# Designing a minibinder against a DUF995 protein

The target is a DUF995 domain-containing protein from Rhodobacterales.

Target sequence: MYFRKSIYLVGFVAATTFGATTLHADPKPKNTKATDSQTVANFYAGTSRLWKSCKPGGVYLGGGWEAQAYCKRKSESVSVGKWSVKRGVLCIDLVHYWQQGDGVGSKPNDDRECIAHITDADGQIWRSWNDDGDWWRLQAVKDDKGAAKGFKLKSKVTRLRKKLGV

Starting binder sequence: NSAVEKLRNGFEKVLRKHAAKHRELAEKVKNAEGGSPEEIEDLVLEIGDFLEDLEMDLNEAIDEAQQ

Predicted complex (target, then binder):
């Protein structure tokens, strides 16, 4: 899963070449420090991250550090684990479960999802996924299409966990 | 206009896609009297699951109408 860059070129600032150079969101911002971990935790607790690779899918980040996720591709899976924030870096650790014949398959996630957060001199928080070198301004949840308040796929997670006994 | 027409067509498509499941769940609710607590819980989860699918598809239709 990845976010679309939500960077847009502000309208007629492009009438000057100087305006275009001030709207870069890809490179790491300068003069930054790791965002306070409590600030990061408060932002994500009680929200869901939506996954475009699943139809539907996403992970809920609970206030007690619980992480629960659902994903439907050809088949469905449910995931259970925890999230944490250290030095501004939010990481999610999941075990995936799915129906496999008459039993239950399981697997720890192959790639741990981590989101780094830094704060620039103006107080703007930026985030980057899995050290991929692309940086994005942190948006309020209501403005972020990859996010939602609350446990968005709670019924799917609950049903599948019950079905699988996990 | 064009956005309104896209929205109307998108909503109609989504509602048609989900019509059979909606009827199935409505019948289960109608017949649920006397069910055990576990049977009622399972039905509630099935309804919630359906609402999650419906919400996702309707949001996609809204997004497509807005480009």
């Amino acid at each position: 899963m990845y976010f679309r860059k939500s960077i847009y070129l502000v309208g007629f600032v492009a009438a000057t070449t100087f305006g275009a150079t001030t709207l870069h969101a890809d490179p790491k911002p300068k003069n930054t420090k790791a965002t306070d971990s409590q600030t990061v935790a408060n932002f994500y607790a009680g929200t869901s991250r939506l996954w475009k690779s699943c139809k539907p899918g996403g992970v809920y980040l609970g206030g007690g550090w619980e992480a629960q996720a659902y994903c439907k591709r050809k088949s469905e899976s449910v995931s259970v684990g925890k999230w944490s924030v250290k030095r501004g870096v939010l990481c999610i650790d999941l075990v995936h479960y799915w129906q496999q014949g008459d039993g239950v398959g399981s697997k720890p996630n192959d790639d741990r999802e981590c989101i780094a957060h830094i704060t620039d001199a103006d107080g703007q928080i930026w985030r980057s996924w899995n050290d991929d070198g692309d940086w994005w301004r942190l948006q309020a949840v209501k403005d972020d299409k990859g996010a939602a308040k609350g446990f968005k796929l709670k019924s799917k997670v609950t049903r599948l966990r019950k079905k699988l006994g996990v | 206009n064009s956005a309104v027409e896209k929205l109307r067509n998108g909503f109609e498509k989504v509602l048609r896609k989900h019509a059979a499941k909606h009827r199935e769940l409505a019948e289960k609710v109608k017949n649920a009297e006397g069910g055990s607590p576990e049977e009622i819980e399972d039905l509630v989860l099935e309804i919630g699951d359906f609402l999650e699918d419906l919400e996702m598809d309707l949001n996609e239709a809204i997004d497509e109408a807005q480009q």

All structures and binding outcomes here are computed predictions, and none comes from an experiment.

## The binder's second helix and the target's basic helix

Trial 1 introduces D42N, D49L, E52D and D53G into the binder and sharply lowers its predicted affinity. In the starting design, binder Asp42 forms a salt bridge with target Lys162, Asp49 with Lys156 and Arg159, and Asp53 with Lys156. Binder Glu52 hydrogen-bonds to the target backbone from Lys154 to Lys156. The variant has no reliable bound pose, plausibly because it withdraws so much negative charge from a positive surface.

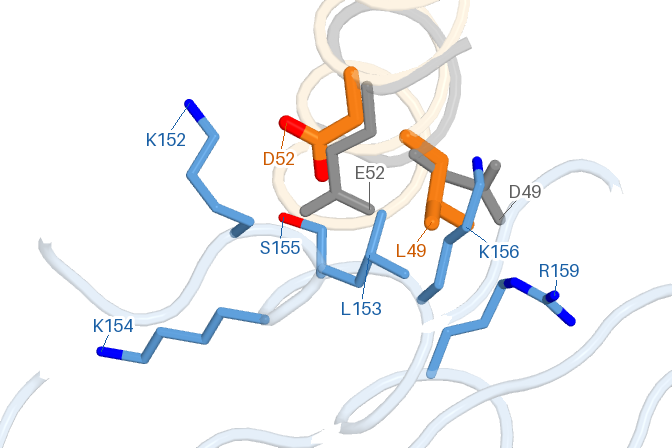
E52D and D49L overlaid on the earlier pose near target Lys152 to Lys156 and Arg159, with old side chains gray, new ones orange and target residues blue. Each close-up shows one of several predicted models, with close polar atoms joined by dashes; the discussion ignores those that don't recur across predictions.

In trial 2, the predicted change in binding for E38Q, E52D, E55A and M56L is a large decrease. Binder Glu38 only grazes target Lys162, but Glu55 pairs with Lys152 and Met56 rests against the target's Lys55 and Pro56. Alanine cannot form that ion pair, and aspartate shortens the reach of position 52. Either could explain why the model no longer places the binder with confidence.

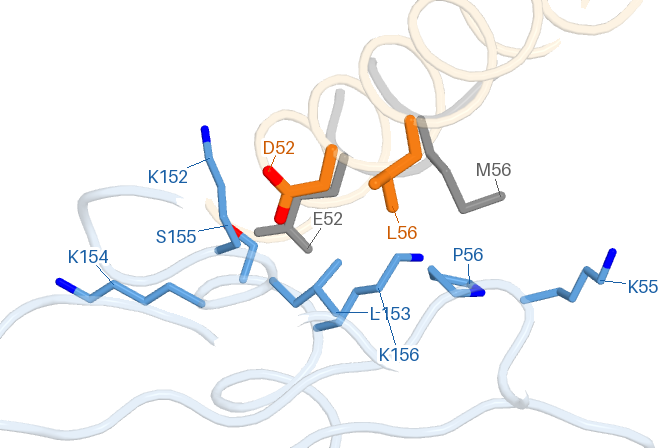
E52D and M56L with target Lys55, Pro56 and Lys152 to Lys156.

Under E38L and D53E, in trial 3, predicted affinity goes down steeply and no dependable pose remains. Binder Glu38 has little contact to lose, and glutamate keeps the charge with which Asp53 engages target Lys156. Side-chain length may matter at 53, but the contacts do not explain so large a drop.

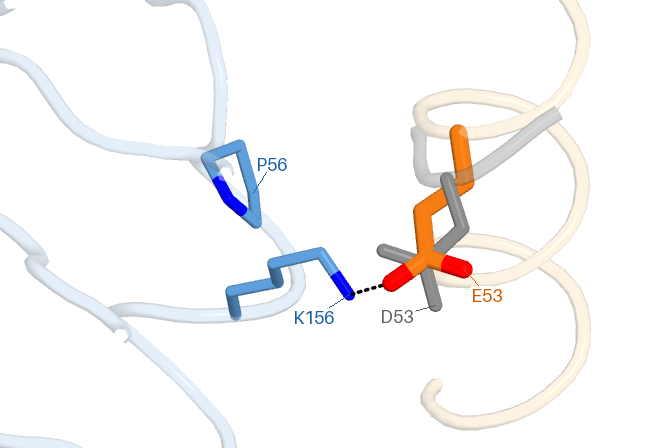
D53E with target Pro56 and Lys156.

Introducing D42W, L45T, D49Y and E52V in trial 4 greatly lowers predicted affinity, leaving the binder's placement uncertain. Three acids facing the target's basic helix become uncharged. Binder Leu45, which lies against target Thr158 and Arg159, also becomes smaller and more polar, so the interface probably suffers in both electrostatics and packing.

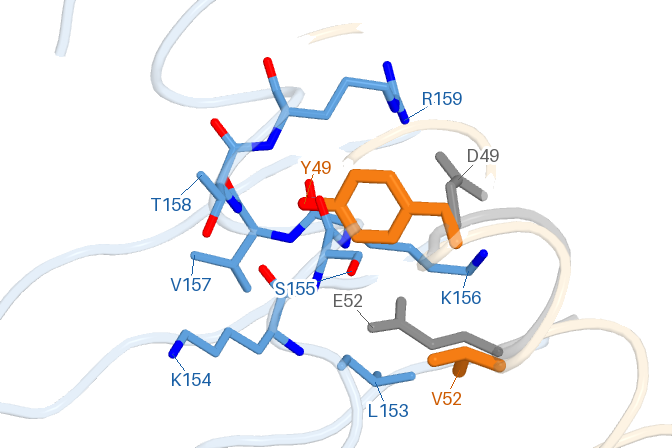
E52V and D49Y overlaid on the earlier pose beside target Leu153 to Arg159.

For L45H and E52R, in trial 5, the computed change is a large decrease in binding, with no trustworthy pose. Binder Glu52 sits at the start of a target helix, where exposed backbone NH groups typically welcome a carboxylate. Arginine cannot accept those hydrogen bonds and brings positive charge toward target Lys156. Histidine may also be a poor substitute for the greasy Leu45.

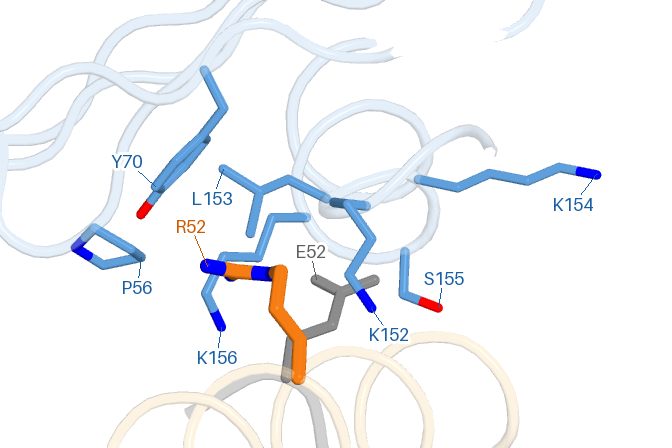
E52R overlaid on the earlier pose among target Pro56, Tyr70 and Lys152 to Lys156.

Under E38D, L45I, D53E and E55T, in trial 6, predicted affinity falls a long way and the pose is unresolved. Threonine cannot keep the binder's salt bridge to target Lys152, and isoleucine branches closer to the backbone than leucine, which may spoil the fit against Thr158 and Arg159. D53E recurs from trial 3, making it a suspect, though it is never tested alone.

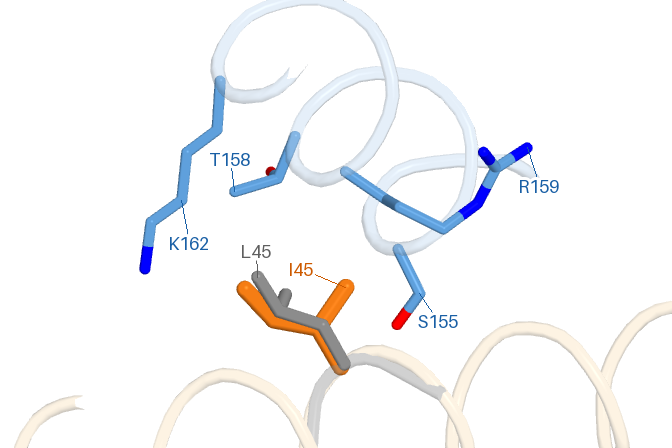
L45I overlaid on the earlier pose near target Ser155, Thr158, Arg159 and Lys162.

## Around target Ser155, Lys156 and Arg159

Introducing E12A, E38K, D49S and M56I in trial 7 leaves predicted affinity about where it was, so the starting design remains the current lead. Binder Ser49 gives up the salt bridges to target Lys156 and Arg159 but hydrogen-bonds to Lys156. Binder Lys38 puts a like charge near target Lys162, Ile56 touches Pro56 but no longer Lys55, and position 12 has no lasting target contact. Gains and losses may be cancelling.

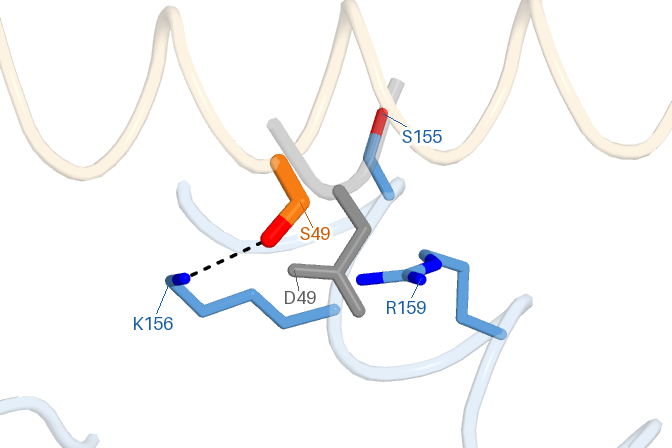
D49S with target Ser155, Lys156 and Arg159.

In trial 8, the predicted change in binding for K6R and D49S is an increase, and this variant becomes the current lead. Binder position 6, on the first helix, makes no stable target contact with either side chain. Ser49 again trades salt bridges for a hydrogen bond to target Lys156. A small neutral residue may sit more comfortably between the acids at 46, 52 and 53, but the contacts do not establish why the pair helps.

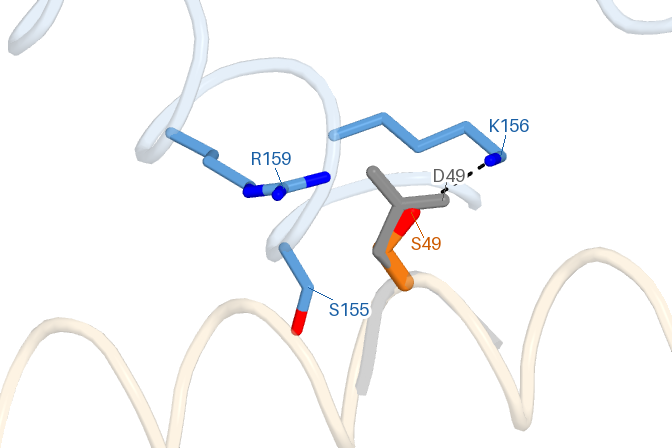
D49S beside target Ser155, Lys156 and Arg159.

Under E46Y, G48T, E52W and M56W, in trial 9, predicted affinity drops far below that of the current lead, with no convincing pose. Binder Glu46 lies against target Arg159, and Gly48 just brushes Ser155. All four replacements are bulkier, so crowding is possible, and tryptophan cannot reproduce the backbone hydrogen bonds of Glu52.

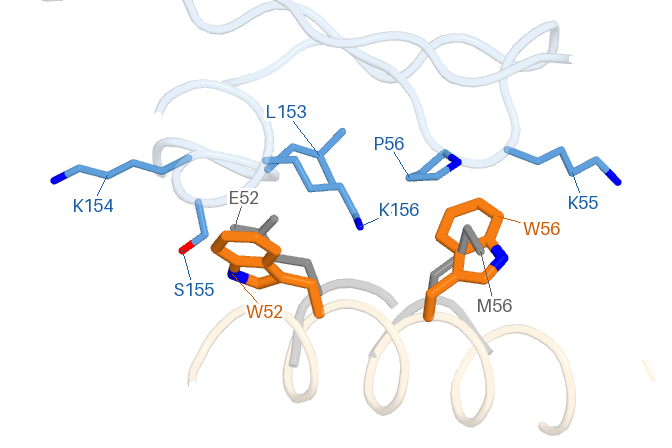
E52W and M56W overlaid on the earlier pose near target Lys55, Pro56 and Leu153 to Lys156.

Introducing E46A and E52D in trial 10 sharply lowers predicted affinity, and the model cannot settle on a pose. Aspartate keeps the charge of binder Glu52 but is one methylene shorter, perhaps too short to reach the target backbone from Lys154 to Lys156. Trimming Glu46 away from target Arg159 may contribute too.

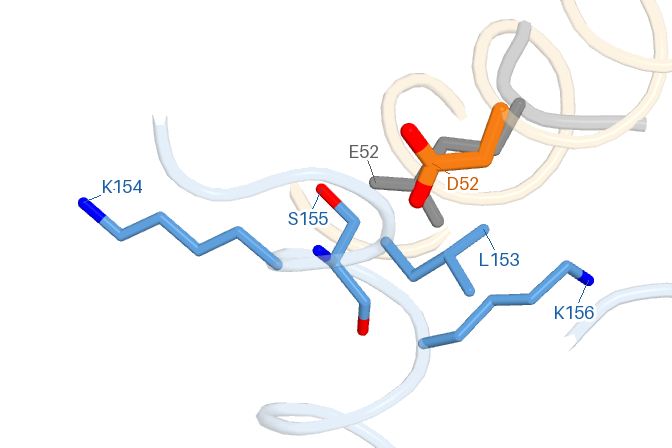
E52D with target Leu153 to Lys156.

## Toward target Lys152, Lys55 and Pro56

For A26V and E55D, in trial 11, the computed change in binding is essentially none, and neither mutation is kept. Binder position 26 has no persistent target contact, and Asp55 pairs with target Lys152 just as Glu55 does. This salt bridge appears to tolerate either length of acid.

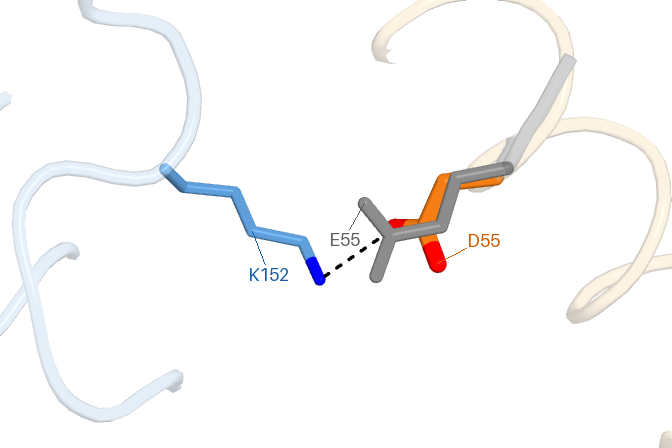
E55D with target Lys152.

Under L15R, E55D and M56F, in trial 12, predicted affinity goes up, and all three pass into the current lead. Binder Asp55 keeps the bridge to target Lys152, while Phe56 takes over the contact with the target's Lys55 and Pro56. Position 15 makes no regular target contact, and the salt bridge from binder Glu41 to Lys162 disappears. Since E55D looked neutral in trial 11, the aromatic ring is a likely source of the gain, though L15R cannot be excluded.

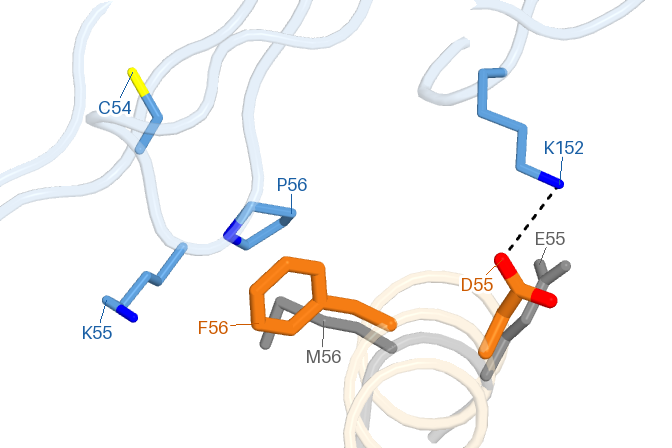
M56F and E55D with target Cys54, Lys55, Pro56 and Lys152.

Introducing G48N, E52R, D53Q and F56Q in trial 13 greatly lowers predicted affinity and yields no reliable pose. The binder loses both acids beside target Lys156, as well as the ring against Pro56, and gains bulk near Ser155. Charge reversal at 52 is a plausible cause, but only one of several.

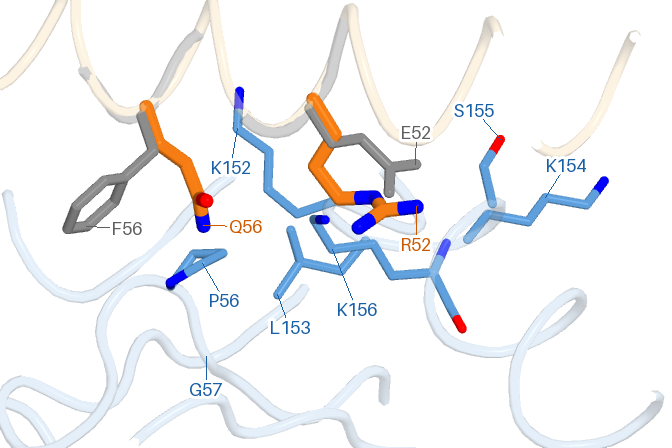
E52R and F56Q overlaid on the earlier pose near target Pro56, Gly57 and Lys152 to Lys156.

In trial 14, the predicted change in binding for E38R and F56E is a large decrease. In the current lead, binder Glu38 forms a salt bridge with target Lys162; Arg38 puts a like charge there instead, although Glu41 regains its own bridge. Binder Glu56 still touches target Pro56 but loses Lys55. Because Lys38 was tolerated in trial 7, replacing the hydrophobic ring with an acid may be the costlier change.

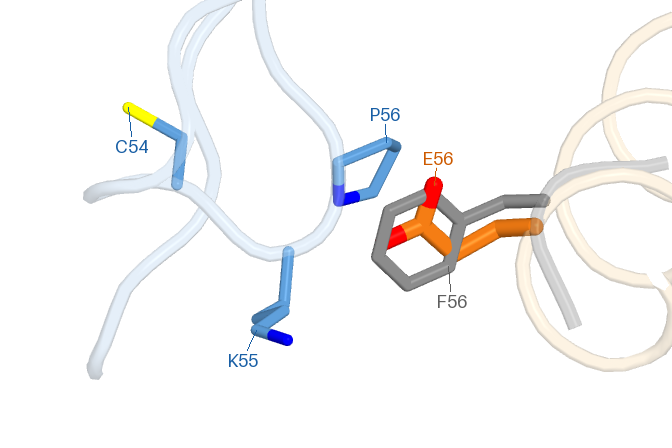
F56E with target Cys54, Lys55 and Pro56.

Under R16E, E33G, G35S and F56W, in trial 15, predicted affinity rises, and the variant becomes the current lead. Binder position 16 and loop positions 33 and 35 make no sustained target contact. Binder Trp56 keeps the contact with target Lys55 and Pro56 and extends it to Leu50, Lys52 and Gly57, while the bridge from Glu41 to Lys162 returns. The broader indole ring probably helps by covering more surface, which suggests that M56W was not the main problem in trial 9.

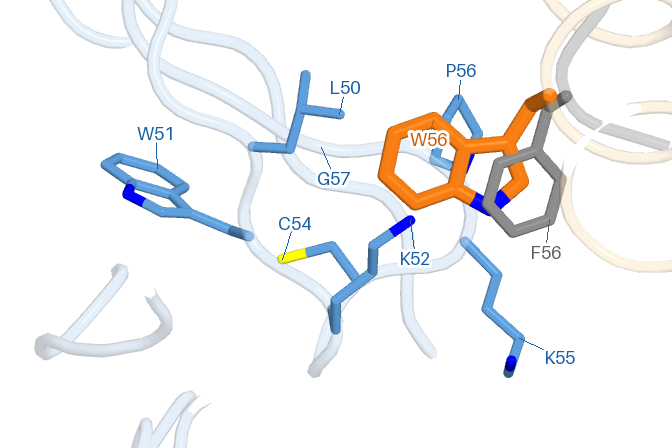
F56W with target Leu50, Trp51, Lys52 and Cys54 to Gly57.

## Along target Leu153 to Arg159

Introducing L45T, E52Q and D53V in trial 16 steeply lowers predicted affinity, and the bound arrangement becomes uncertain. Glutamine matches binder Glu52 in length but lacks its charge, so it should hold the target backbone less firmly. Valine also removes the salt bridge to target Lys156, and threonine offers less nonpolar surface to Thr158 and Arg159.

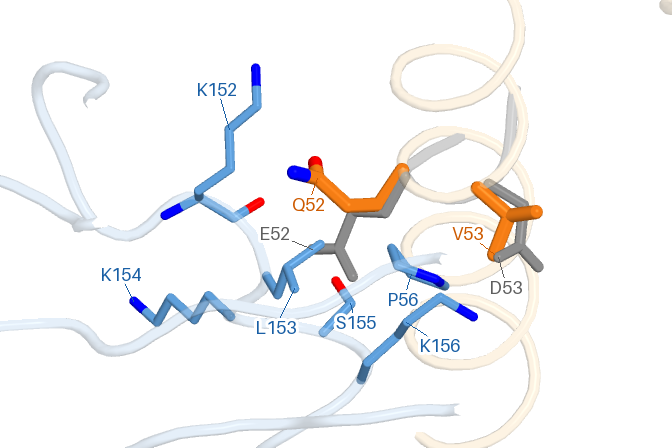
E52Q and D53V overlaid on the earlier pose near target Pro56 and Lys152 to Lys156.

For E46D and E52R, in trial 17, the computed change in binding is a large decrease, again without a dependable pose. Shortening binder Glu46 may loosen its contact with target Arg159. The likelier cause is arginine at 52, which sets a positive hydrogen-bond donor against backbone donors and nearby lysines.

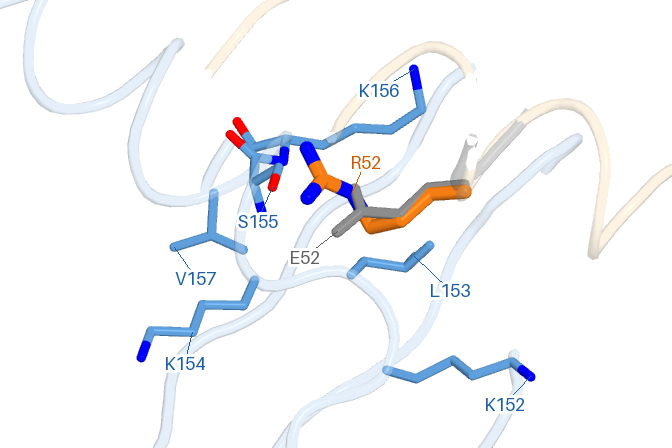
E52R overlaid on the earlier pose beside target Lys152 to Val157.

## The interface as a whole

The best design is the one from trial 15, predicted to bind far better than the start and with a confidently modelled interface. It carries K6R, L15R, R16E, E33G, G35S, D49S, E55D and M56W.

Final binder sequence: NSAVERLRNGFEKVREKHAAKHRELAEKVKNAGGSSPEEIEDLVLEIGSFLEDLDWDLNEAIDEAQQ

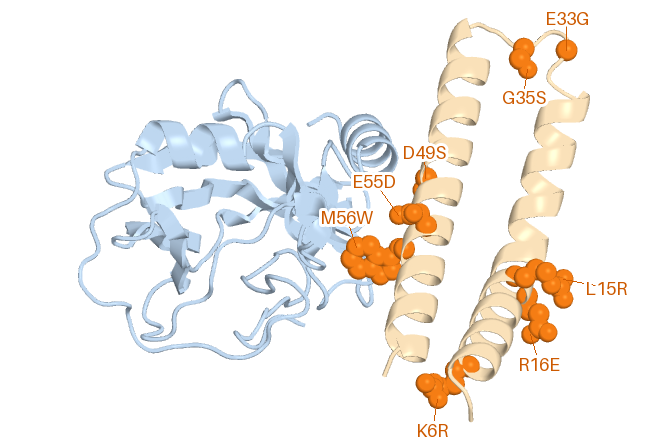
The final complex, with the target pale blue, the binder pale orange and side chains that differ from the start as orange spheres.

The predictions favor an acidic binder helix laid along this lysine-rich surface, with Glu52 at its center, hydrogen-bonded to target Ser155 and the backbone from Lys154 to Lys156. Every variant with Asp, Gln, Val, Trp or Arg there fares far worse, although each carries other mutations. Around it, binder Glu41 and Asp42 pair with target Lys162, Asp53 with Lys156, Asp55 with Lys152, Glu60 with Lys55 and Asp63 with Lys145.

Not every position needs a charge. The predictions favor serine at binder position 49, leucine at 45 against target Thr158 and Arg159, and a large aromatic at 56, preferably tryptophan, over the patch around target Pro56. They argue against replacing Glu52, stripping several acids at once or putting a polar side chain at 56. More tentatively, they also disfavor changing Leu45, Glu46, Gly48 or Asp53, even where the substitution looks conservative.